Client: A phenylalanine sits on a strand of my target, an Imm33 domain-containing immunity protein from Bacteroidota. What does the surface around it want from an 80-residue minibinder?

The target is: MASFFSDKKSSTSPQKAFKESNDTAVFTTKFVLDDKKEITYVTHESDDGAWQFFSDDEFMDFEKVAKVVGLGEIIERDRTVLELADMPIGHYAYRKNISDKWTVQRQEE

The starting binder is: MSVREVEEAAEEVIELAEAKGFFEGLEEEVEKAARELSKKYGVPEDTVAFKLFAAISDLRGNEVQEFPMYSELLEKRRKQ

This is the structural model for those sequences.
Amino acid sequence: MASFFSDKKSSTSPQKAFKESNDTAVFTTKFVLDDKKEITYVTHESDDGAWQFFSDDEFMDFEKVAKVVGLGEIIERDRTVLELADMPIGHYAYRKNISDKWTVQRQEE
Amino acid sequence: MSVREVEEAAEEVIELAEAKGFFEGLEEEVEKAARELSKKYGVPEDTVAFKLFAAISDLRGNEVQEFPMYSELLEKRRKQ
């Protein structure tokens, strides 16, 4: 009970949360879902507000690898995406691997 | 728009397209569904169409890659 204490901000490093619900349809690939590849590239699209979660795998035929899943499944797979939950529309983030920090940039128009 | 709604719409689109001959009907049915869902949820029509194609591809596999509409949507998303 006394644990509420102090809170002044420091405590339990709260994770950010997406404004979208966990059942919101988002894009990813079979590399992330089936092959369990690390998520290294995330977009919050300027045109439509869509979220996309990619690995660093290259592909010619995206239609063969694209998957639509609930946002909650992405978070369960890799909670570090929560660091991007407040990334504004029209931005993307990349990193070399799951141990690296996200770099966020605005999309070019 | 939830992932369940996308999956349910994709299944309905497949059923309707098959009634016309799948290859002859799919793009038309995707357009109709995308327009309806776009109006309902305020999501751009192209985004809905792409989500529908992705879900249909998961259900039907390679057949979806033969459609020019899907290739065009993919190109738009890959570049900018």

Consultant: We can compare variants, each made on the current lead, meaning the best design so far. Every structure and binding effect here is a prediction, and nothing is measured.

Client: What does glutamine in place of Val3 do in the binder's first helix?

Consultant: It is predicted to weaken binding. Neither version has a reliable placement on the target, so contacts cannot say why.

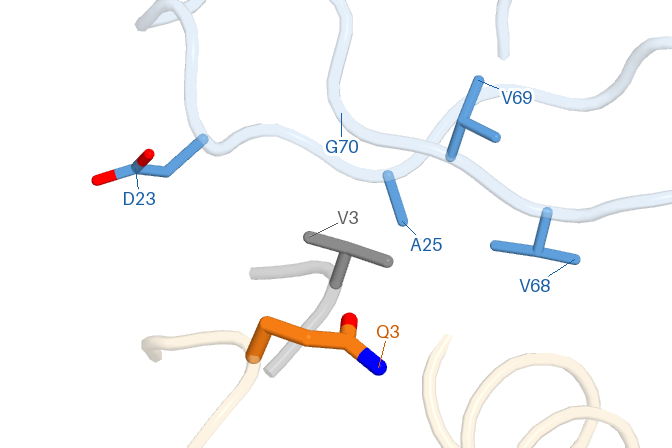
Glutamine in place of binder Val3 near target Asp23, Ala25 and Val68, with the old side chain gray, the new one orange and target residues blue. The close-ups each come from a single predicted structure, whose polar contacts are dashed; a bond that most other predictions lack is treated as absent in the text.

Client: And methionine in place of Thr47, in the third helix?

Consultant: Predicted binding is reduced. The docking is again too uncertain to explain, and threonine stays.

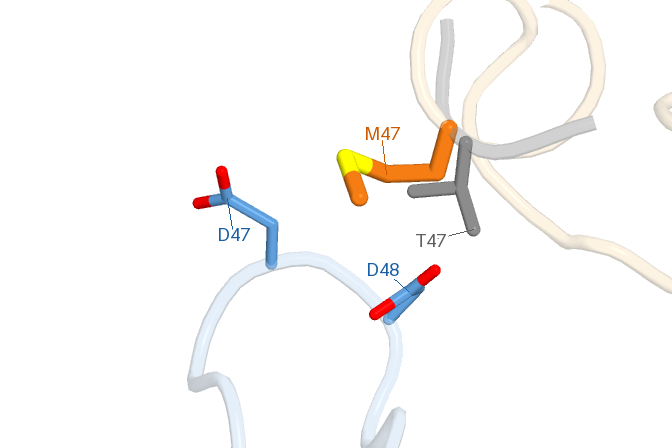
Methionine in place of binder Thr47, with target Asp47 and Asp48.

Client: What about glutamate in place of Pro44, in a binder loop?

Consultant: That variant is predicted to bind more weakly. It adds negative charge and frees the backbone, but without a dependable pose I cannot blame either change.

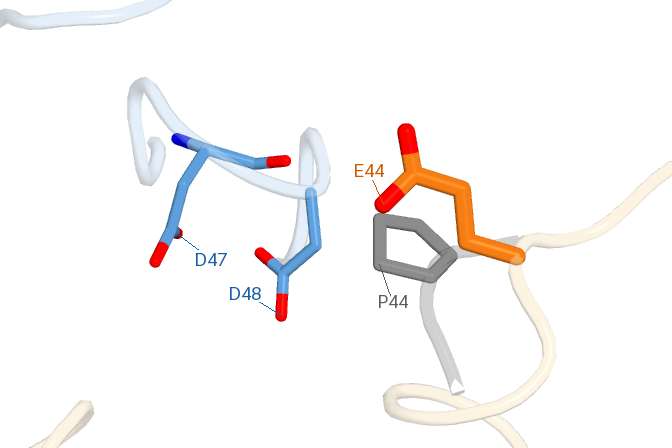
Glutamate in place of binder Pro44, with target Asp47 and Asp48.

Client: Alanine in place of Asp58, in the third helix?

Consultant: Predicted binding is essentially unchanged. The binder's position is unsettled with or without this charge, and the starting design remains the current lead.

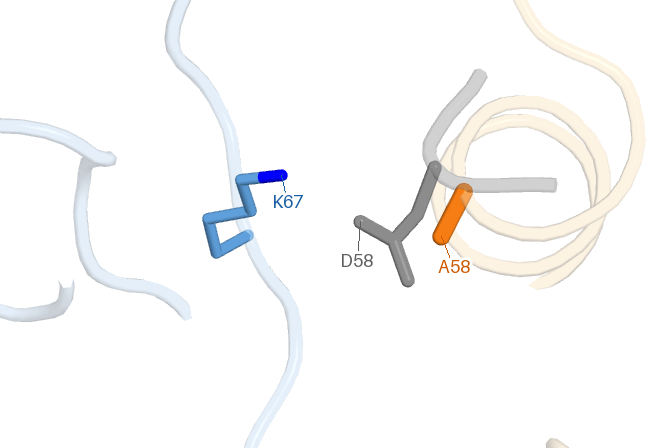
Alanine in place of binder Asp58, with target Lys67.

Client: In the same helix, how does methionine in place of Lys51 fare?

Consultant: It is predicted to bind far more tightly. The binder now takes a well-defined position, with Met51 resting against the target's Ala25, Val68 and Phe27, the phenylalanine you mention. These strand residues form a nonpolar patch. Burying lysine's charge there would probably be costly, whereas methionine offers similar reach and flexibility without a charge. This becomes the current lead.

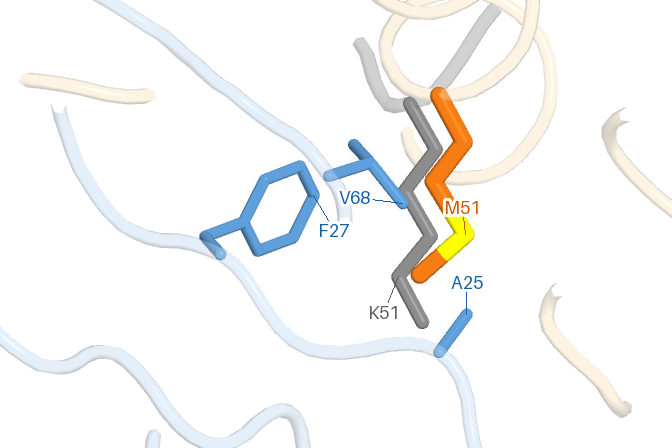
Methionine in place of binder Lys51, with target Ala25, Phe27 and Val68.

Client: What of serine in place of Gln65, in the fourth helix?

Consultant: Predicted binding stays about level, so the swap is not kept. Both side chains lie against target Glu63 and Lys64, suggesting that glutamine's length is unnecessary. Binder Leu74 loses touch with target Glu63, at no evident cost.

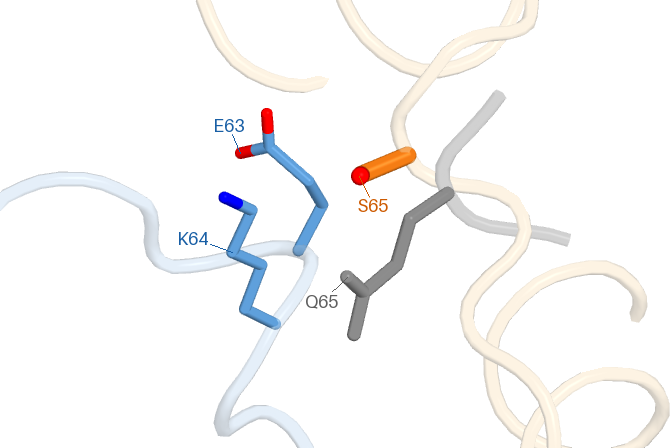
Serine in place of binder Gln65, with target Glu63 and Lys64.

Client: Back in the loop, what happens with arginine in place of Pro44?

Consultant: There is little change in predicted binding. Proline touches target Asp48; arginine keeps that contact, reaches target Asp47 and hydrogen-bonds to its backbone. The cost of ordering a flexible side chain may cancel the gain. Proline stays.

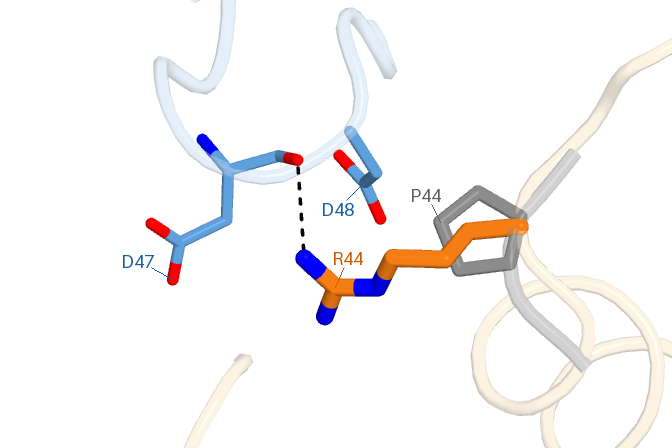
Arginine in place of binder Pro44, with target Asp47 and Asp48.

Client: How does the trial of tyrosine in place of Thr47 turn out?

Consultant: Predicted binding is sharply reduced. Threonine sits against target Phe27 and Asp48 and hydrogen-bonds to the aspartate. Tyrosine touches both, plus target Ala50, but loses the bond. Binder Met51 also trades target Val68 for Val26, and binder Arg77 leaves target Phe27. The large ring seems to shift the surrounding interface, and threonine is retained.

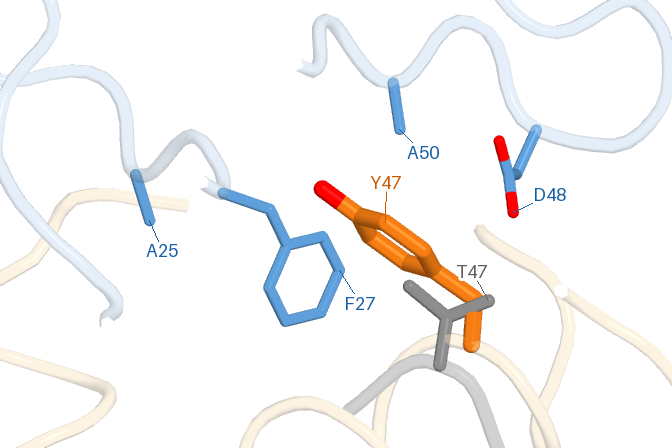
Tyrosine in place of binder Thr47, with target Ala25, Phe27, Asp48 and Ala50.

Client: And methionine in place of Gln80, at the binder's C-terminus?

Consultant: Predicted binding is about the same. Glutamine rests on target Asp47, while methionine finds no lasting partner, so that contact appears dispensable. The current lead stands.

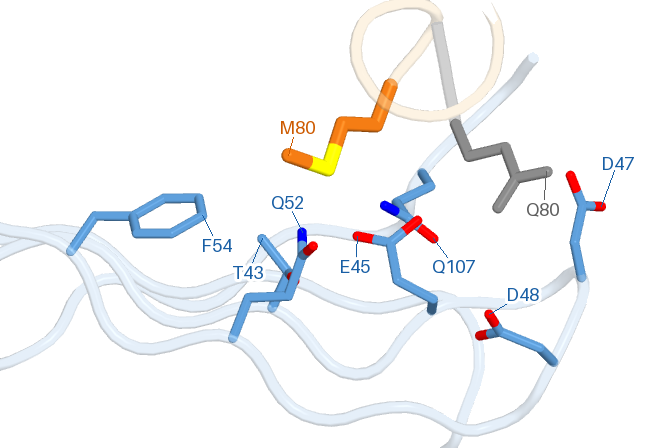
Methionine in place of binder Gln80, with target residues including Glu45, Asp47, Asp48 and Gln52.

Client: What about valine in place of Ala54, in the third helix?

Consultant: This swap is predicted to strengthen binding. Alanine only grazes target Ala66 and Val68, whereas valine settles against both and against Lys67 between them. Its two extra methyl groups plausibly fill spare room beside binder Met51. Val54 joins Met51 in the current lead.

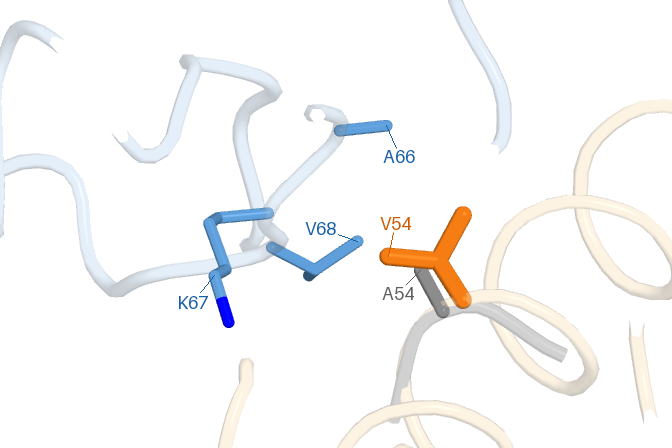
Valine in place of binder Ala54, with target Ala66, Lys67 and Val68.

Client: How does lysine in place of Thr47 compare?

Consultant: It is predicted to bind much more weakly and is set aside. Lysine forms a salt bridge with target Asp48 and touches target Ala50, but that apparently cannot replace threonine's compact hydrogen bond to the aspartate. Since methionine, tyrosine and lysine all fare worse, I infer that this spot suits a short polar side chain.

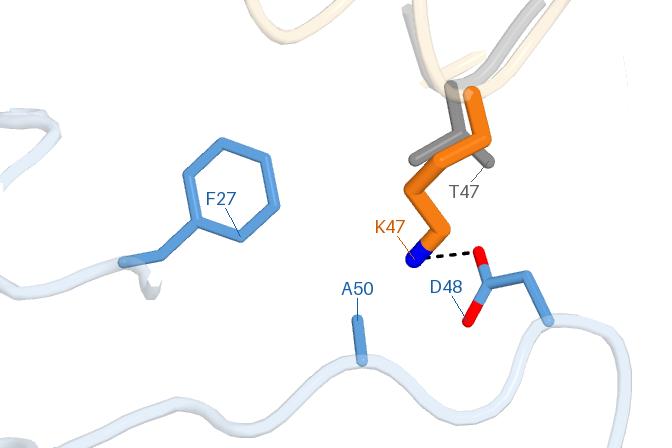
Lysine in place of binder Thr47, with target Phe27, Asp48 and Ala50.

Client: And glutamine in place of Arg77, in the fifth helix?

Consultant: Predicted binding hardly moves. Arginine leans on target Phe27, forms a salt bridge with Asp48 and hydrogen-bonds to Gln52. Glutamine holds none of these, and binder Leu74 loses target Phe62 too. The contacts do not explain why so much can go at so little cost. Arginine stays.

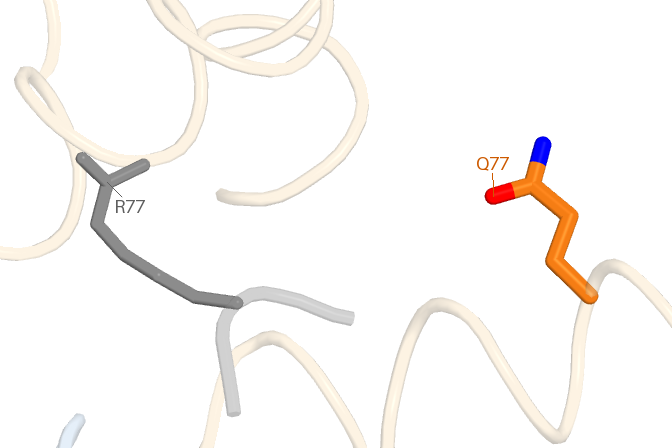
Glutamine in place of binder Arg77, with the old binder laid onto the new pose and no target residue near enough to draw.

Client: What does arginine in place of Met51 do?

Consultant: It is predicted to weaken binding greatly. Methionine covers target Ala25, Phe27 and Val68, and with arginine the binder no longer docks reliably. Lysine gives the same uncertainty, which supports the idea that this patch disfavors a positive charge. Met51 is kept.

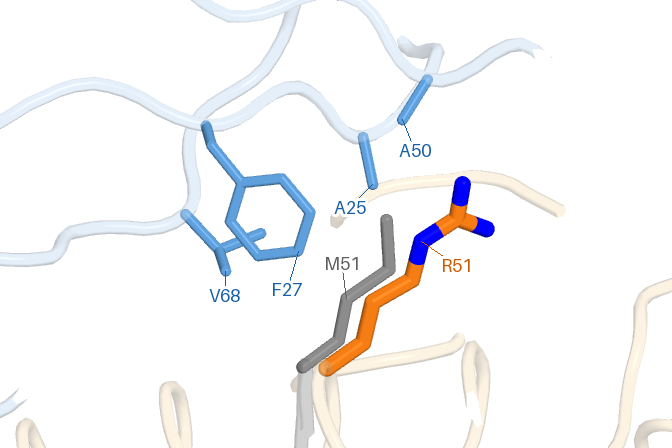
Arginine in place of binder Met51, with target Ala25, Phe27, Ala50 and Val68.

Client: Near the binder's N-terminus, what about arginine in place of Ser2?

Consultant: Predicted binding is effectively unchanged, so serine remains. A simple contact with target Asp23 becomes a salt bridge, perhaps worth little on a loop where water can compete for both charges.

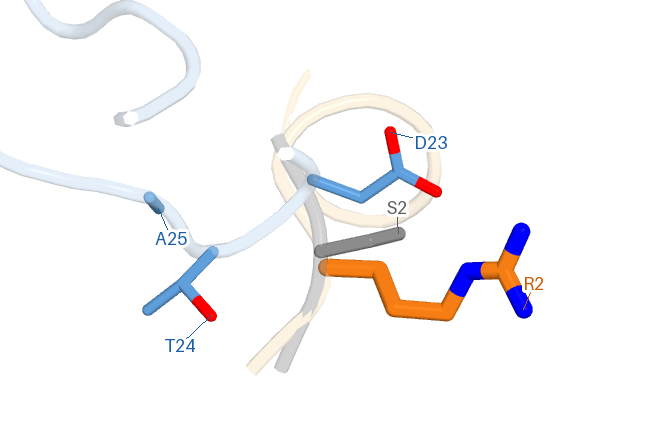
Arginine in place of binder Ser2, with target Asp23, Thr24 and Ala25.

Client: And alanine in place of Leu74, in the fifth helix?

Consultant: Predicted binding is greatly improved. Alanine meets the same residues of the target's helix as leucine, Phe62 and Glu63. The new contacts come from its neighbors: binder Tyr70 hydrogen-bonds to the backbone of target Glu63, and binder Arg77 reaches target Phe62. The smaller side chain probably lets the two helices fit more closely. Ala74 is carried into the current lead.

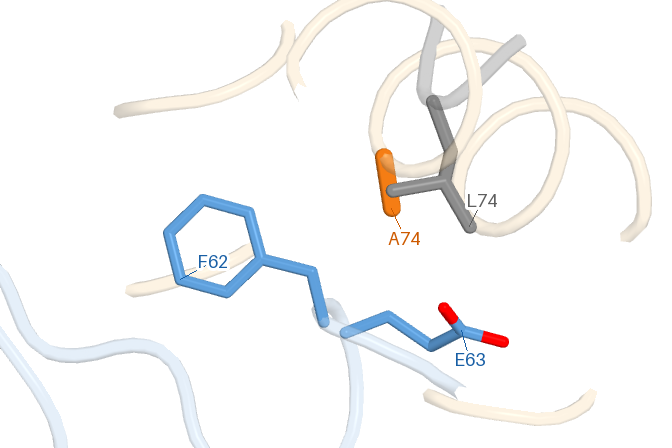
Alanine in place of binder Leu74, with target Phe62 and Glu63.

Client: How about tyrosine in place of Phe50, in the third helix?

Consultant: That design is predicted to bind more weakly, so phenylalanine stays. Both rings contact target Phe27, Phe62 and Ala66, leaving the difference unexplained by contacts alone. The added hydroxyl may be poorly accommodated among those nonpolar side chains.

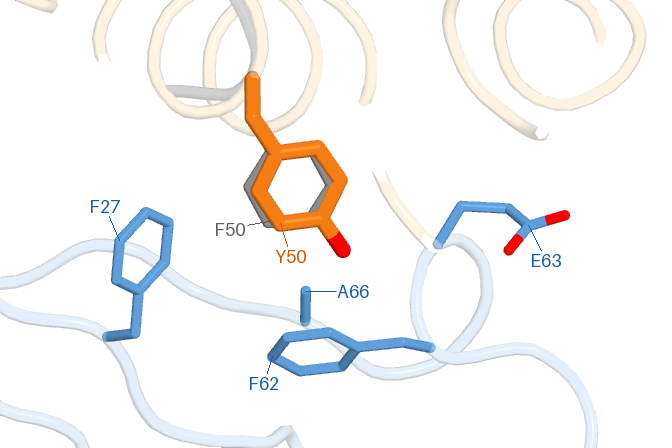
Tyrosine in place of binder Phe50, with target Phe27, Phe62, Glu63 and Ala66.

Client: And alanine in place of Ser2?

Consultant: This trial leaves predicted binding much as it is. Serine lies against target Asp23, while alanine just brushes Asp23, Thr24 and Ala25. Together with the arginine result, that suggests a tolerant position. The swap is not adopted.

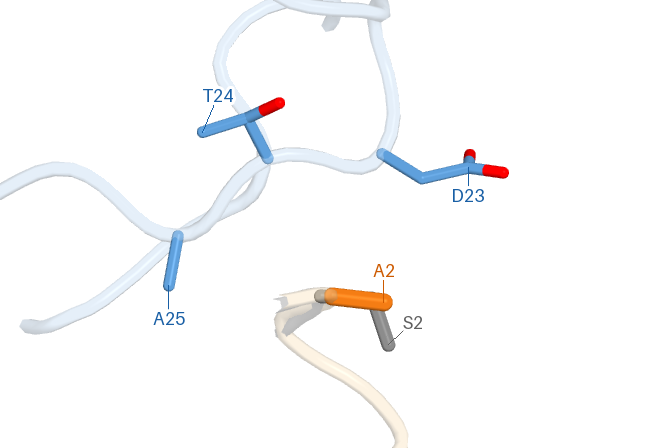
Alanine in place of binder Ser2, with target Asp23, Thr24 and Ala25.

Client: Which design ranks highest overall?

Consultant: The one with methionine in place of Lys51, valine in place of Ala54 and alanine in place of Leu74. It is predicted to bind far more tightly than the start, with a confidently modelled interface.

Its sequence is: MSVREVEEAAEEVIELAEAKGFFEGLEEEVEKAARELSKKYGVPEDTVAFMLFVAISDLRGNEVQEFPMYSELAEKRRKQ

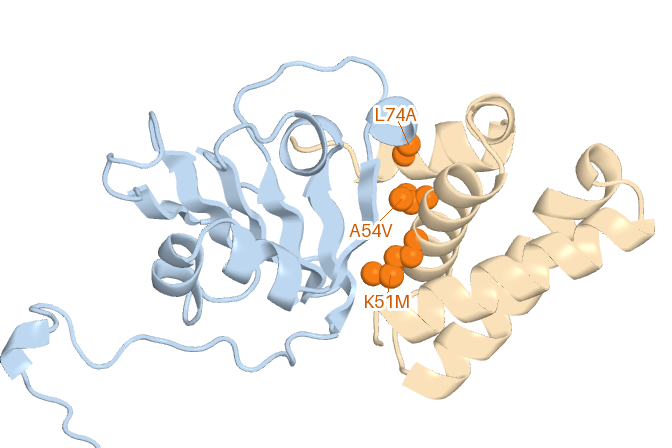
The whole final complex, with the target pale blue, the binder pale orange and side chains that differ from the start as orange spheres.

Client: So what does this target want from a binder?

Consultant: The predictions favor a nonpolar face on the binder's third helix: methionine at 51 over target Ala25, Phe27 and Val68, valine at 54 against target Ala66 through Val68, and phenylalanine at 50 against target Phe27 and Phe62. Beside these, they favor compact residues, with threonine at 47 hydrogen-bonding to target Asp48 and alanine at 74 facing target Phe62 and Glu63.

In the final model, binder Met1 and Val3 also make backbone hydrogen bonds to target Ala25 and Asp23, respectively. Val3 nestles against target Ala25 and Val68 through Gly70, which may be why it outranks glutamine.

The predictions disfavor positive charge at binder position 51, long or bulky side chains at 47, leucine at 74, a ring hydroxyl at 50 and glutamate at 44. Extra polar contacts from arginine at 2 or 44 bring no clear gain, so the modelled priority is a close, uncharged fit around the target's Phe27 and Phe62.